The target is a macro domain-containing protein from Enterobacterales: MSSLISYHIGDASIPIHNSTIIIHIVNNCGKWGEGFVISLSKRFPITKDSYLSWFKSGFNMGDVQFLSVDDENRIFVANMLAQNGIKKSVKDSKKYICYDSLENCLSEVSDFALKERLVVQLPMIGSGLGGGDWDTILFIIIKKLSYNKIRCHIFKLS

Our starting binder is a nanobody, numbered sequentially along its chain: QVQLQESGGGLVQPGGSLRLSCAASGRTINPGLTSWFRQAPGKEREFVAVAILSKDRTFYADSVQGRFTVSRDDAKNTVYLQMNSLKPEDTAVYYCAIEDVSPVELGDQYWGQGTQVTVSA

The two are predicted to dock like this:
Amino acid sequence: MSSLISYHIGDASIPIHNSTIIIHIVNNCGKWGEGFVISLSKRFPITKDSYLSWFKSGFNMGDVQFLSVDDENRIFVANMLAQNGIKKSVKDSKKYICYDSLENCLSEVSDFALKERLVVQLPMIGSGLGGGDWDTILFIIIKKLSYNKIRCHIFKLS
Amino acid sequence: QVQLQESGGGLVQPGGSLRLSCAASGRTINPGLTSWFRQAPGKEREFVAVAILSKDRTFYADSVQGRFTVSRDDAKNTVYLQMNSLKPEDTAVYYCAIEDVSPVELGDQYWGQGTQVTVSA
Repeated sequence: MSSLISYHIGDASIPIHNSTIIIHIVNNCGKWGEGFVISLSKRFPITKDSYLSWFKSGFNMGDVQFLSVDDENRIFVANMLAQNGIKKSVKDSKKYICYDSLENCLSEVSDFALKERLVVQLPMIGSGLGGGDWDTILFIIIKKLSYNKIRCHIFKLS
Repeated sequence: QVQLQESGGGLVQPGGSLRLSCAASGRTINPGLTSWFRQAPGKEREFVAVAILSKDRTFYADSVQGRFTVSRDDAKNTVYLQMNSLKPEDTAVYYCAIEDVSPVELGDQYWGQGTQVTVSA
């Protein structure tokens, strides 16, 4: 493996290792209805429930909610608040991902993963509904995770 | 087929400079996220730099920040690593890597063969 990043075809909500944190981007609008979150909450319902409670209690862009979803296998989920708004239509080309917030989120993920000795697993975050550029998102992942020696497994559906 | 070829390594005294080149041949890969790594004898491969040069994004390892600079020649499809103020600790085989970050070609990484840099009095 030429770097600490491995690419996979598959569902990022299915942990491929024990001692893993599944990370993904959430919006600041309290919406949990499209994309990766559907698979994630079907497998780990607490992820959606905790996000909605977090939204009601208040949060800020760049914040991360860490959840333990399987104590025995040491599986965690990070709801990373890095999307400001939601896509309004198929013609909407606006970027909703906030790269600065994503950097802050991944700094917190890095600290958590180092402390808990976890590998990171994620879908192609931020580039679909969030409108982000994958090369920029990957640059941030390398800067915040790979440079800190954290192994990342990135999943594409096809 | 994409082939990467590093060049420009050699023996240099401490405080000296070298410029490494990374040239790609074959089909044009989609987009230009590039990385430099190095591996000293008996050690694990170490991150040096990552760049999206078309977007002026660069990030360097702390050990080389301020001394190393990534640049490119768009016409020659070549990426450079300028290494200044070299130290014996910089002695290693240097590798360039290009990651195909398009959603269609996800997971394709291309590596060169490496070029030896030796910093010795």

Every structure and binding effect here is computed from modelled interfaces rather than measured.

## Candidate 1

We begin with F59->W and V101->A in the binder. What they do to predicted binding is essentially nothing, so the starting design remains our parent, the best design so far.

In CDR2, F59 rests against target F139, K143 and Y147, and tryptophan keeps only F139 and K143. In CDR3, alanine gives up valine's contacts with target W134 and D135. The binder shifts, bringing its F37 against target L4, which may offset those losses.

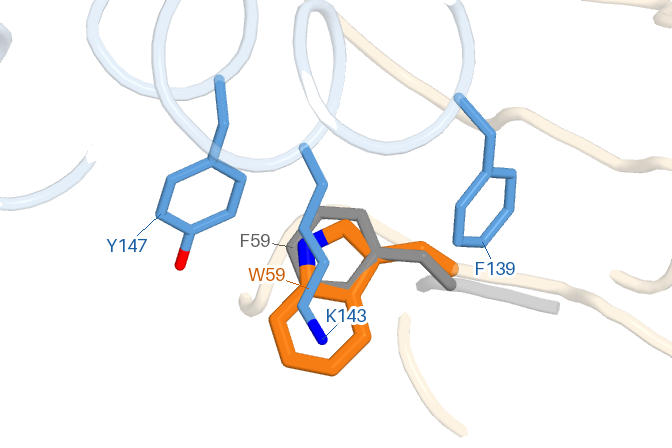
F59->W beside target F139, K143 and Y147, with the old side chain gray, the new one orange and target residues blue. Dashes in these pictures mark polar contacts in a single prediction; the discussion ignores those that don't recur across predictions.

## Candidate 2

Next come L33->Y and F59->N, which show a large loss in predicted affinity.

The parent's L33, in CDR1, sits against L138, F139 and I142, a hydrophobic patch on a target helix. Tyrosine may crowd that patch, while asparagine removes the aromatic surface at 59. The candidate cannot be placed reliably on the target, so both explanations are inferences.

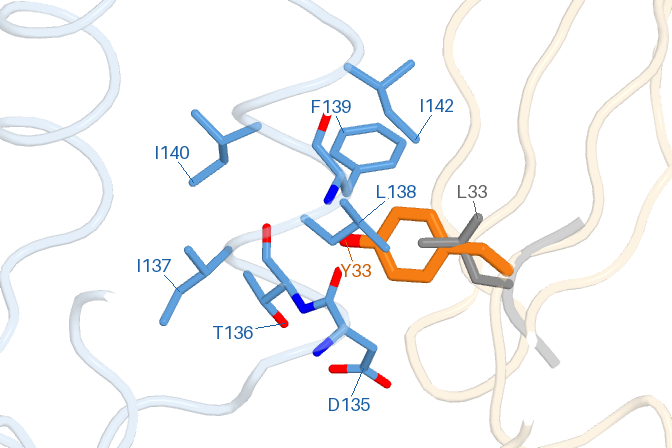
L33->Y overlaid on the parent's pose, near target L138, F139 and I142.

## Candidate 3

Now take V101->P and D108->G, both in CDR3. The pair seems to help predicted binding, and we carry both forward.

Proline lets go of target W134 and D135, and position 108 has no stable contact before or after. As the binder shifts, its L33 reaches target D135 and its F37 meets target L4. Candidate 1 gains those contacts without benefit, so the cause may instead be loop shape or the removal of a negative charge.

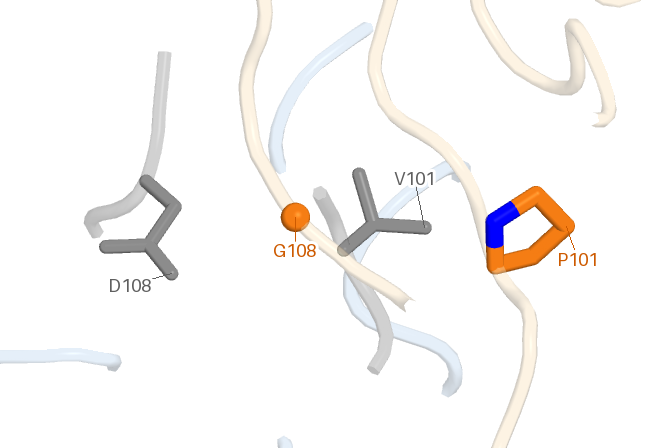
V101->P and D108->G, with the earlier binder overlaid on the new pose and no target residue near enough to draw.

## Candidate 4

Together, S35->W, I52->Y and K55->D leave the binder's modelled hold on the target far looser.

The parent's K55 forms salt bridges with target D133 and D135 and a hydrogen bond to T136, so aspartate would probably be repelled. Binder I52 lies against target D135 and F139, and S35 grazes I142; large rings may fit neither site. No dependable pose emerges to separate these possibilities.

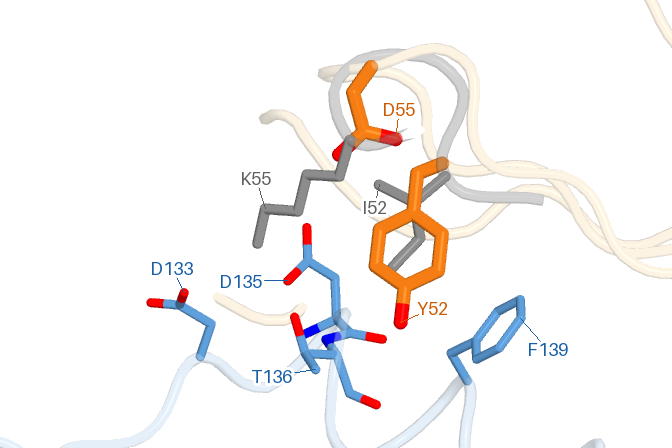
I52->Y and K55->D overlaid on the parent's pose, with target D133, D135, T136 and F139.

## Candidate 5

Here we have L33->W and K55->R. All told, this candidate is predicted to bind far more weakly.

Its placement is uncertain, so we reason from the parent. Arginine keeps the positive charge facing target D133 and D135, though with a different shape. Tryptophan puts a much larger group where leucine meets target D135, L138 and F139. Crowding is plausible, but arginine may share the blame.

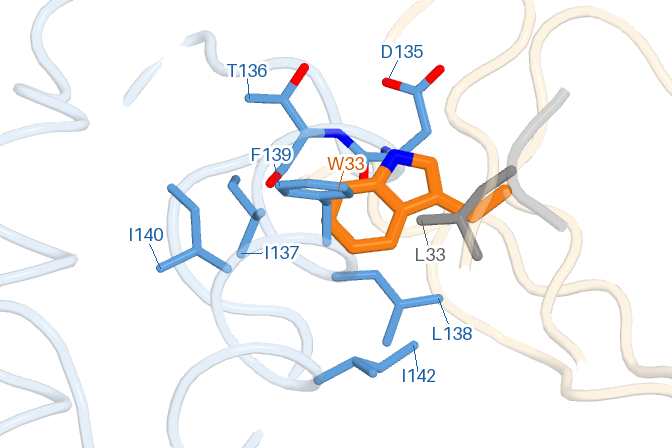
L33->W overlaid on the parent's pose, near target D135, L138, F139 and I142.

## Candidate 6

What V50->F and R57->W do to predicted binding is reduce it sharply.

Both CDR2 residues touch target F139 in the parent, and V50 also touches I142. Aromatic rings might seem natural partners for this greasy surface, yet the model finds no convincing arrangement. Perhaps there is too little room around F139 for the added bulk.

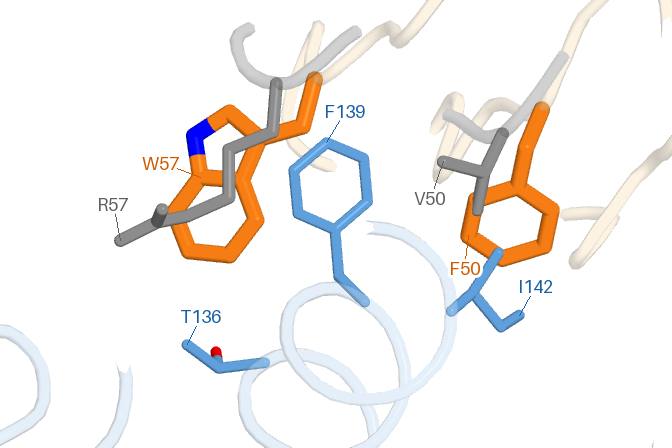
V50->F and R57->W, with target T136, F139 and I142.

## Candidate 7

Set against the target, the combination of L33->Y, F59->D and E99->R gives a steep loss in computed affinity.

The parent's E99 hydrogen-bonds to target Y7 and lies against W134 and L138. Arginine reverses that charge and adds length, aspartate removes the ring that meets target F139, K143 and Y147, and tyrosine again enlarges position 33. Any could hurt, and there is no trustworthy pose to inspect.

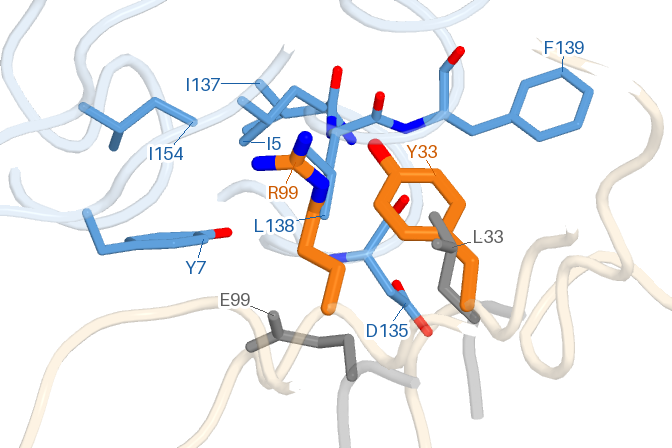
L33->Y and E99->R overlaid on the parent's pose, near target I5, Y7, L138 and F139.

## Candidate 8

Consider L33->F with R57->S. This pair seems to hurt predicted binding badly.

Serine loses arginine's contact with target F139. The binder adopts a different pose, with F33 against target P15, I16, H17, N18 and N73 instead of the helix. Phenylalanine has no polar group, so size is the simplest explanation common to the three aromatics at 33, although each comes with other substitutions.

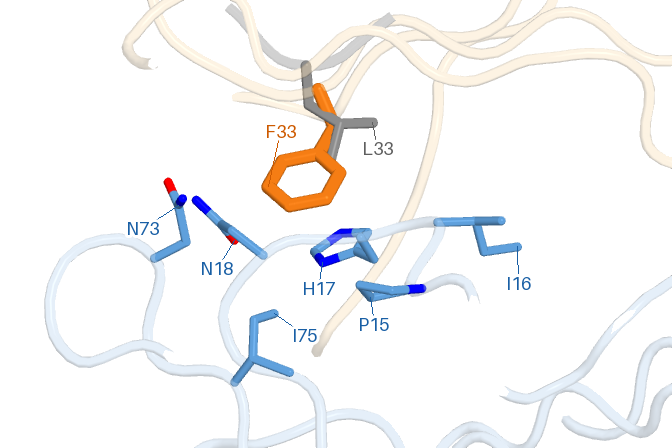
L33->F with the parent overlaid on the new pose, near target P15, I16, H17, N18 and N73.

## Candidate 9

S35->T and T58->A leave the expected grip on the target much looser than the parent's.

Before and after, binder position 35 only brushes target I142, and position 58 only brushes F139. Elsewhere, binder K55 loses its salt bridge to target D135 and F37 leaves target L4, while other contacts form. The local contacts do not explain so large a drop.

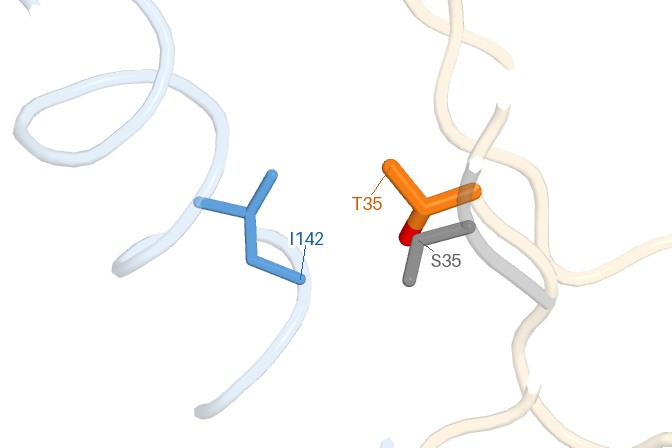
S35->T beside target I142.

## Candidate 10

We turn to L53->F and R57->L. On balance, the candidate is predicted to bind about as well as the parent, which we keep.

Position 53 has no lasting target contact with either side chain. Leucine at 57 meets target F139 as arginine does, suggesting that this contact needs no charge. Binder K55 loses its links to target D135 and T136, so losing the D135 bridge is not always costly.

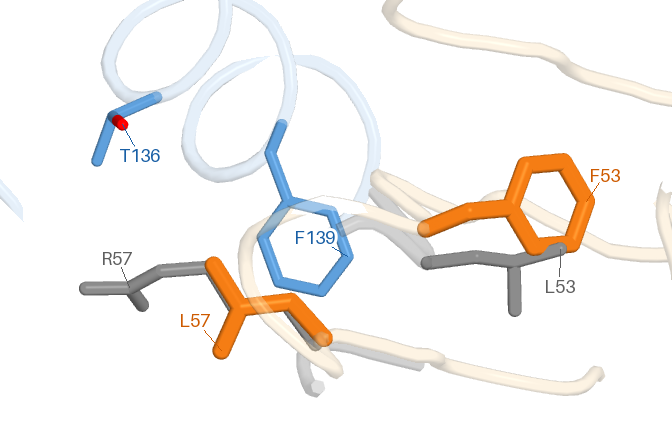
R57->L and L53->F, with target T136 and F139.

## Candidate 11

The effect of S35->G, I52->S and F59->Y on predicted binding is to reduce it greatly.

Serine removes the branched hydrocarbon that meets target D135 and F139. Glycine may loosen the binder's backbone near target I142, and tyrosine adds a hydroxyl to the ring beside target K143 and Y147. Lost packing is a reasonable guess, but the candidate has no reliable pose.

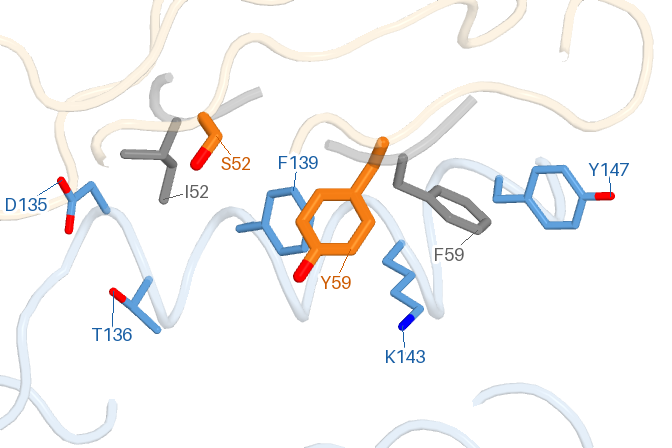
F59->Y and I52->S overlaid on the parent's pose, near target D135, F139, K143 and Y147.

## Candidate 12

With V50->Y and F59->E, we get a large loss in modelled affinity.

Position 50 again receives a ring where valine fits against target F139 and I142. Glutamate at 59 could in principle pair with target K143, but it sacrifices aromatic packing against F139 and Y147. The model cannot settle on a placement, so neither effect is established.

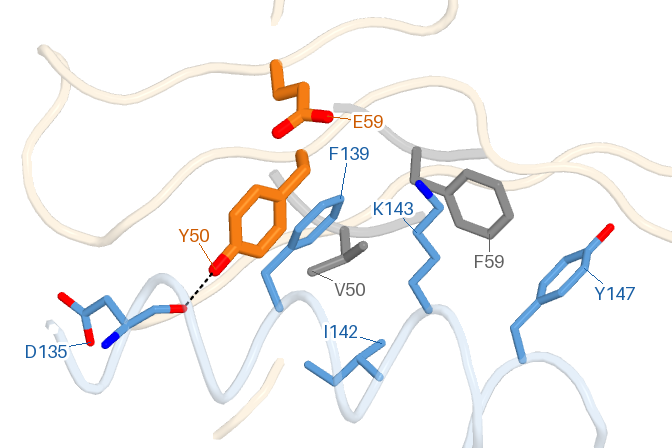
V50->Y and F59->E, near target F139, I142, K143 and Y147.

## Candidate 13

Now take L33->V, R57->L and E99->T. These seem to help predicted binding, and all three enter the new parent.

Valine at 33 keeps target L138 and F139 and trades D135 for I142, making its partners all hydrophobic. L57 stays against F139. Threonine at 99 gives up the hydrogen bond to target Y7 and the contact with W134, but keeps L138 and gains I5.

The binder's framework also engages, with E44 against target K149 and R45 against L4, although R45 approaches the like-charged R151. Shorter side chains may let the surfaces fit better, but no single substitution can take the credit.

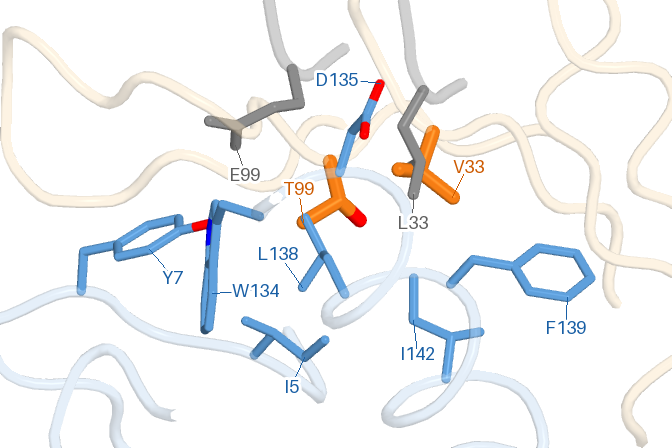
L33->V and E99->T, near target I5, Y7, L138, F139 and I142.

## Candidate 14

F59->L, P101->Q and L106->D leave the computed hold on the target far looser.

Leucine at 59 keeps target K143 but loses Y147. In the current parent, P101 touches target D135 and makes a backbone hydrogen bond to W134; glutamine exchanges that bond for one to D135. Position 106 stays out of steady contact. The new bond apparently cannot make up for the other changes.

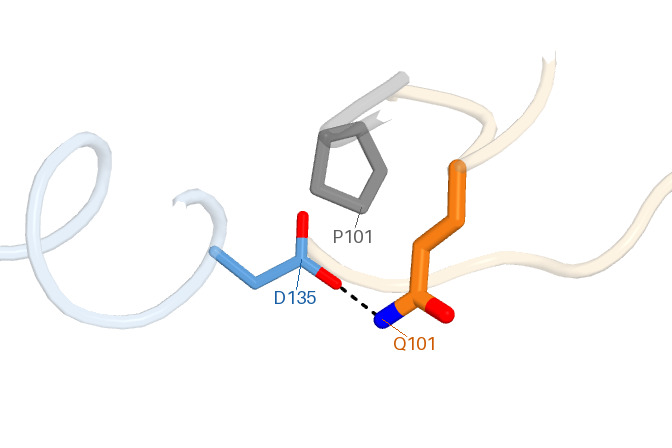
P101->Q beside target D135, with the parent overlaid on the new pose.

## Candidate 15

Next are P31->T and D56->G. All told, this candidate is expected to bind much like the parent, and neither substitution is kept.

Neither position makes a persistent contact with the target, before or after. That probably explains why the binder tolerates losing a rigid proline from CDR1 and a charge from CDR2.

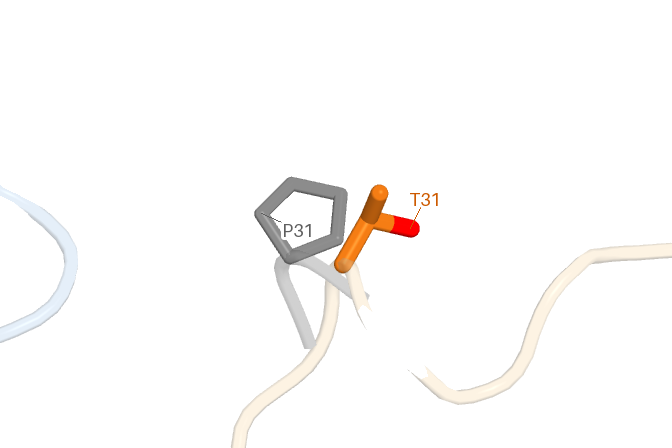
P31->T, with no target residue near enough to draw.

## Candidate 16

What F59->Y and P101->W do to modelled binding is reduce it severely.

Tyrosine retains target K143 and Y147 and adds F139. Tryptophan abandons proline's partners, target W134 and D135, for Y7 and K156, and binder K55 loses its bridge to D135. A disturbed CDR3 could be responsible, though tyrosine at 59 also appears in candidate 11 and remains a suspect.

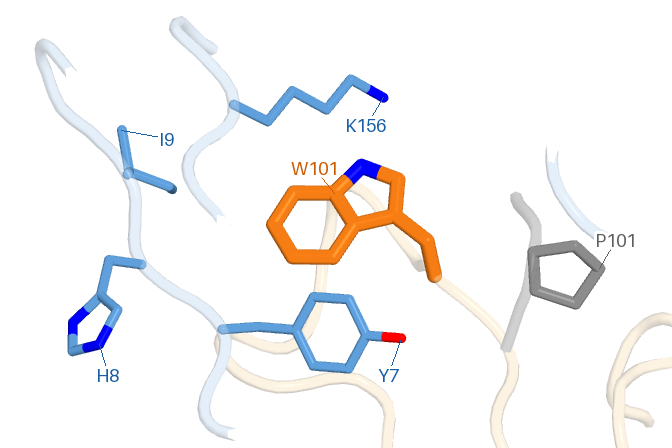
P101->W with the parent overlaid on the new pose, near target Y7, H8, I9 and K156.

## Candidate 17

For P31->G, L106->F and G107->A, the prediction is essentially no change in affinity, so the parent stays.

Positions 31 and 106 have no stable target partner in either design, and alanine at 107 loses only a glancing contact with target Y7. An added aromatic ring presumably offers little when it has no target surface to rest on.

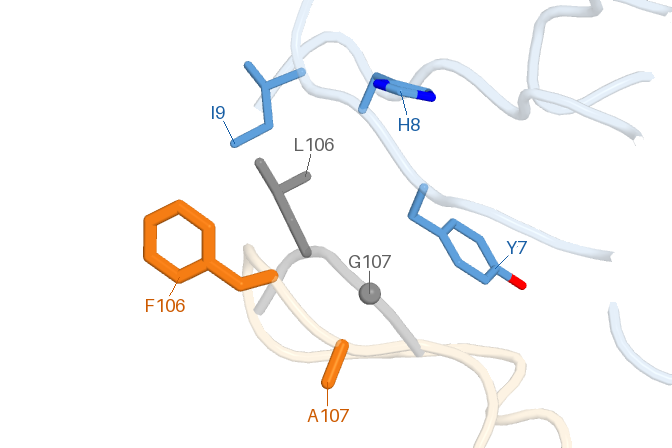
L106->F and G107->A, with target Y7, H8 and I9.

## Candidate 18

Consider T58->L, P103->I and G107->L. The set seems to hurt predicted binding and is not kept.

The parent's P103 rests on target Y7, and isoleucine loses that contact. The leucines at 58 and 107 still only skim target F139 and Y7, respectively. The binder shifts, and its V33 leaves target F139 and I142. Proline may help position CDR3, though its role is not isolated here.

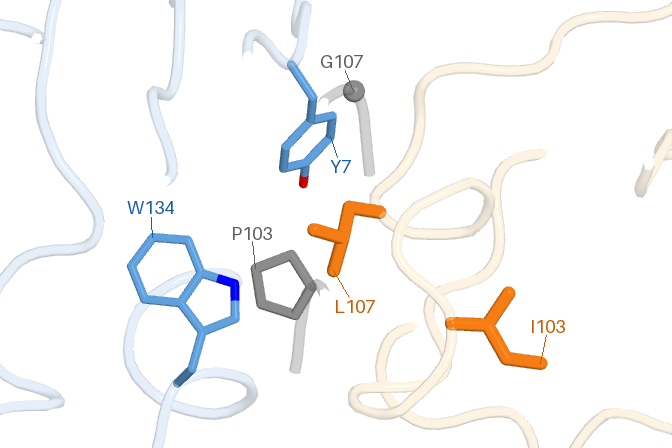
G107->L and P103->I near target Y7 and W134, with the parent overlaid on the new pose.

## What the predictions favor

The best design is candidate 13, predicted to bind far better than the start. It carries L33->V, R57->L, E99->T, V101->P and D108->G: QVQLQESGGGLVQPGGSLRLSCAASGRTINPGVTSWFRQAPGKEREFVAVAILSKDLTFYADSVQGRFTVSRDDAKNTVYLQMNSLKPEDTAVYYCAITDPSPVELGGQYWGQGTQVTVSA

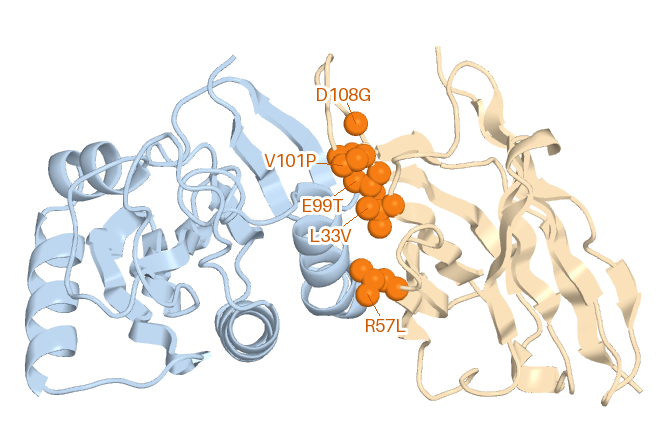
The whole final complex, with the target pale blue, the binder pale orange and side chains that differ from the start as orange spheres.

The predictions favor aliphatic side chains at binder positions 33, 50, 52 and 57, covering the target's helical patch of L138, F139 and I142. Around it, they favor lysine at 55 facing target D133 and D135, and aromatic rings at 47 and 59 near target Y147. In CDR3, the preferred combination has a small threonine at 99 against target I5 and L138, prolines at 101 and 103 beside D135 and Y7, and glycine at 108. Binder F37, R45, Y95, Q109 and W111 hold the target's N-terminal stretch.

The predictions disfavor combinations that put aromatics at 33 or 50, replace I52 or K55, remove the ring at 59, or alter the lightly contacting S35 and T58. Because every candidate changes several residues, these warnings are inferences. Overall, this target appears to favor compact hydrophobic packing at the center, with a complementary charge at its edge.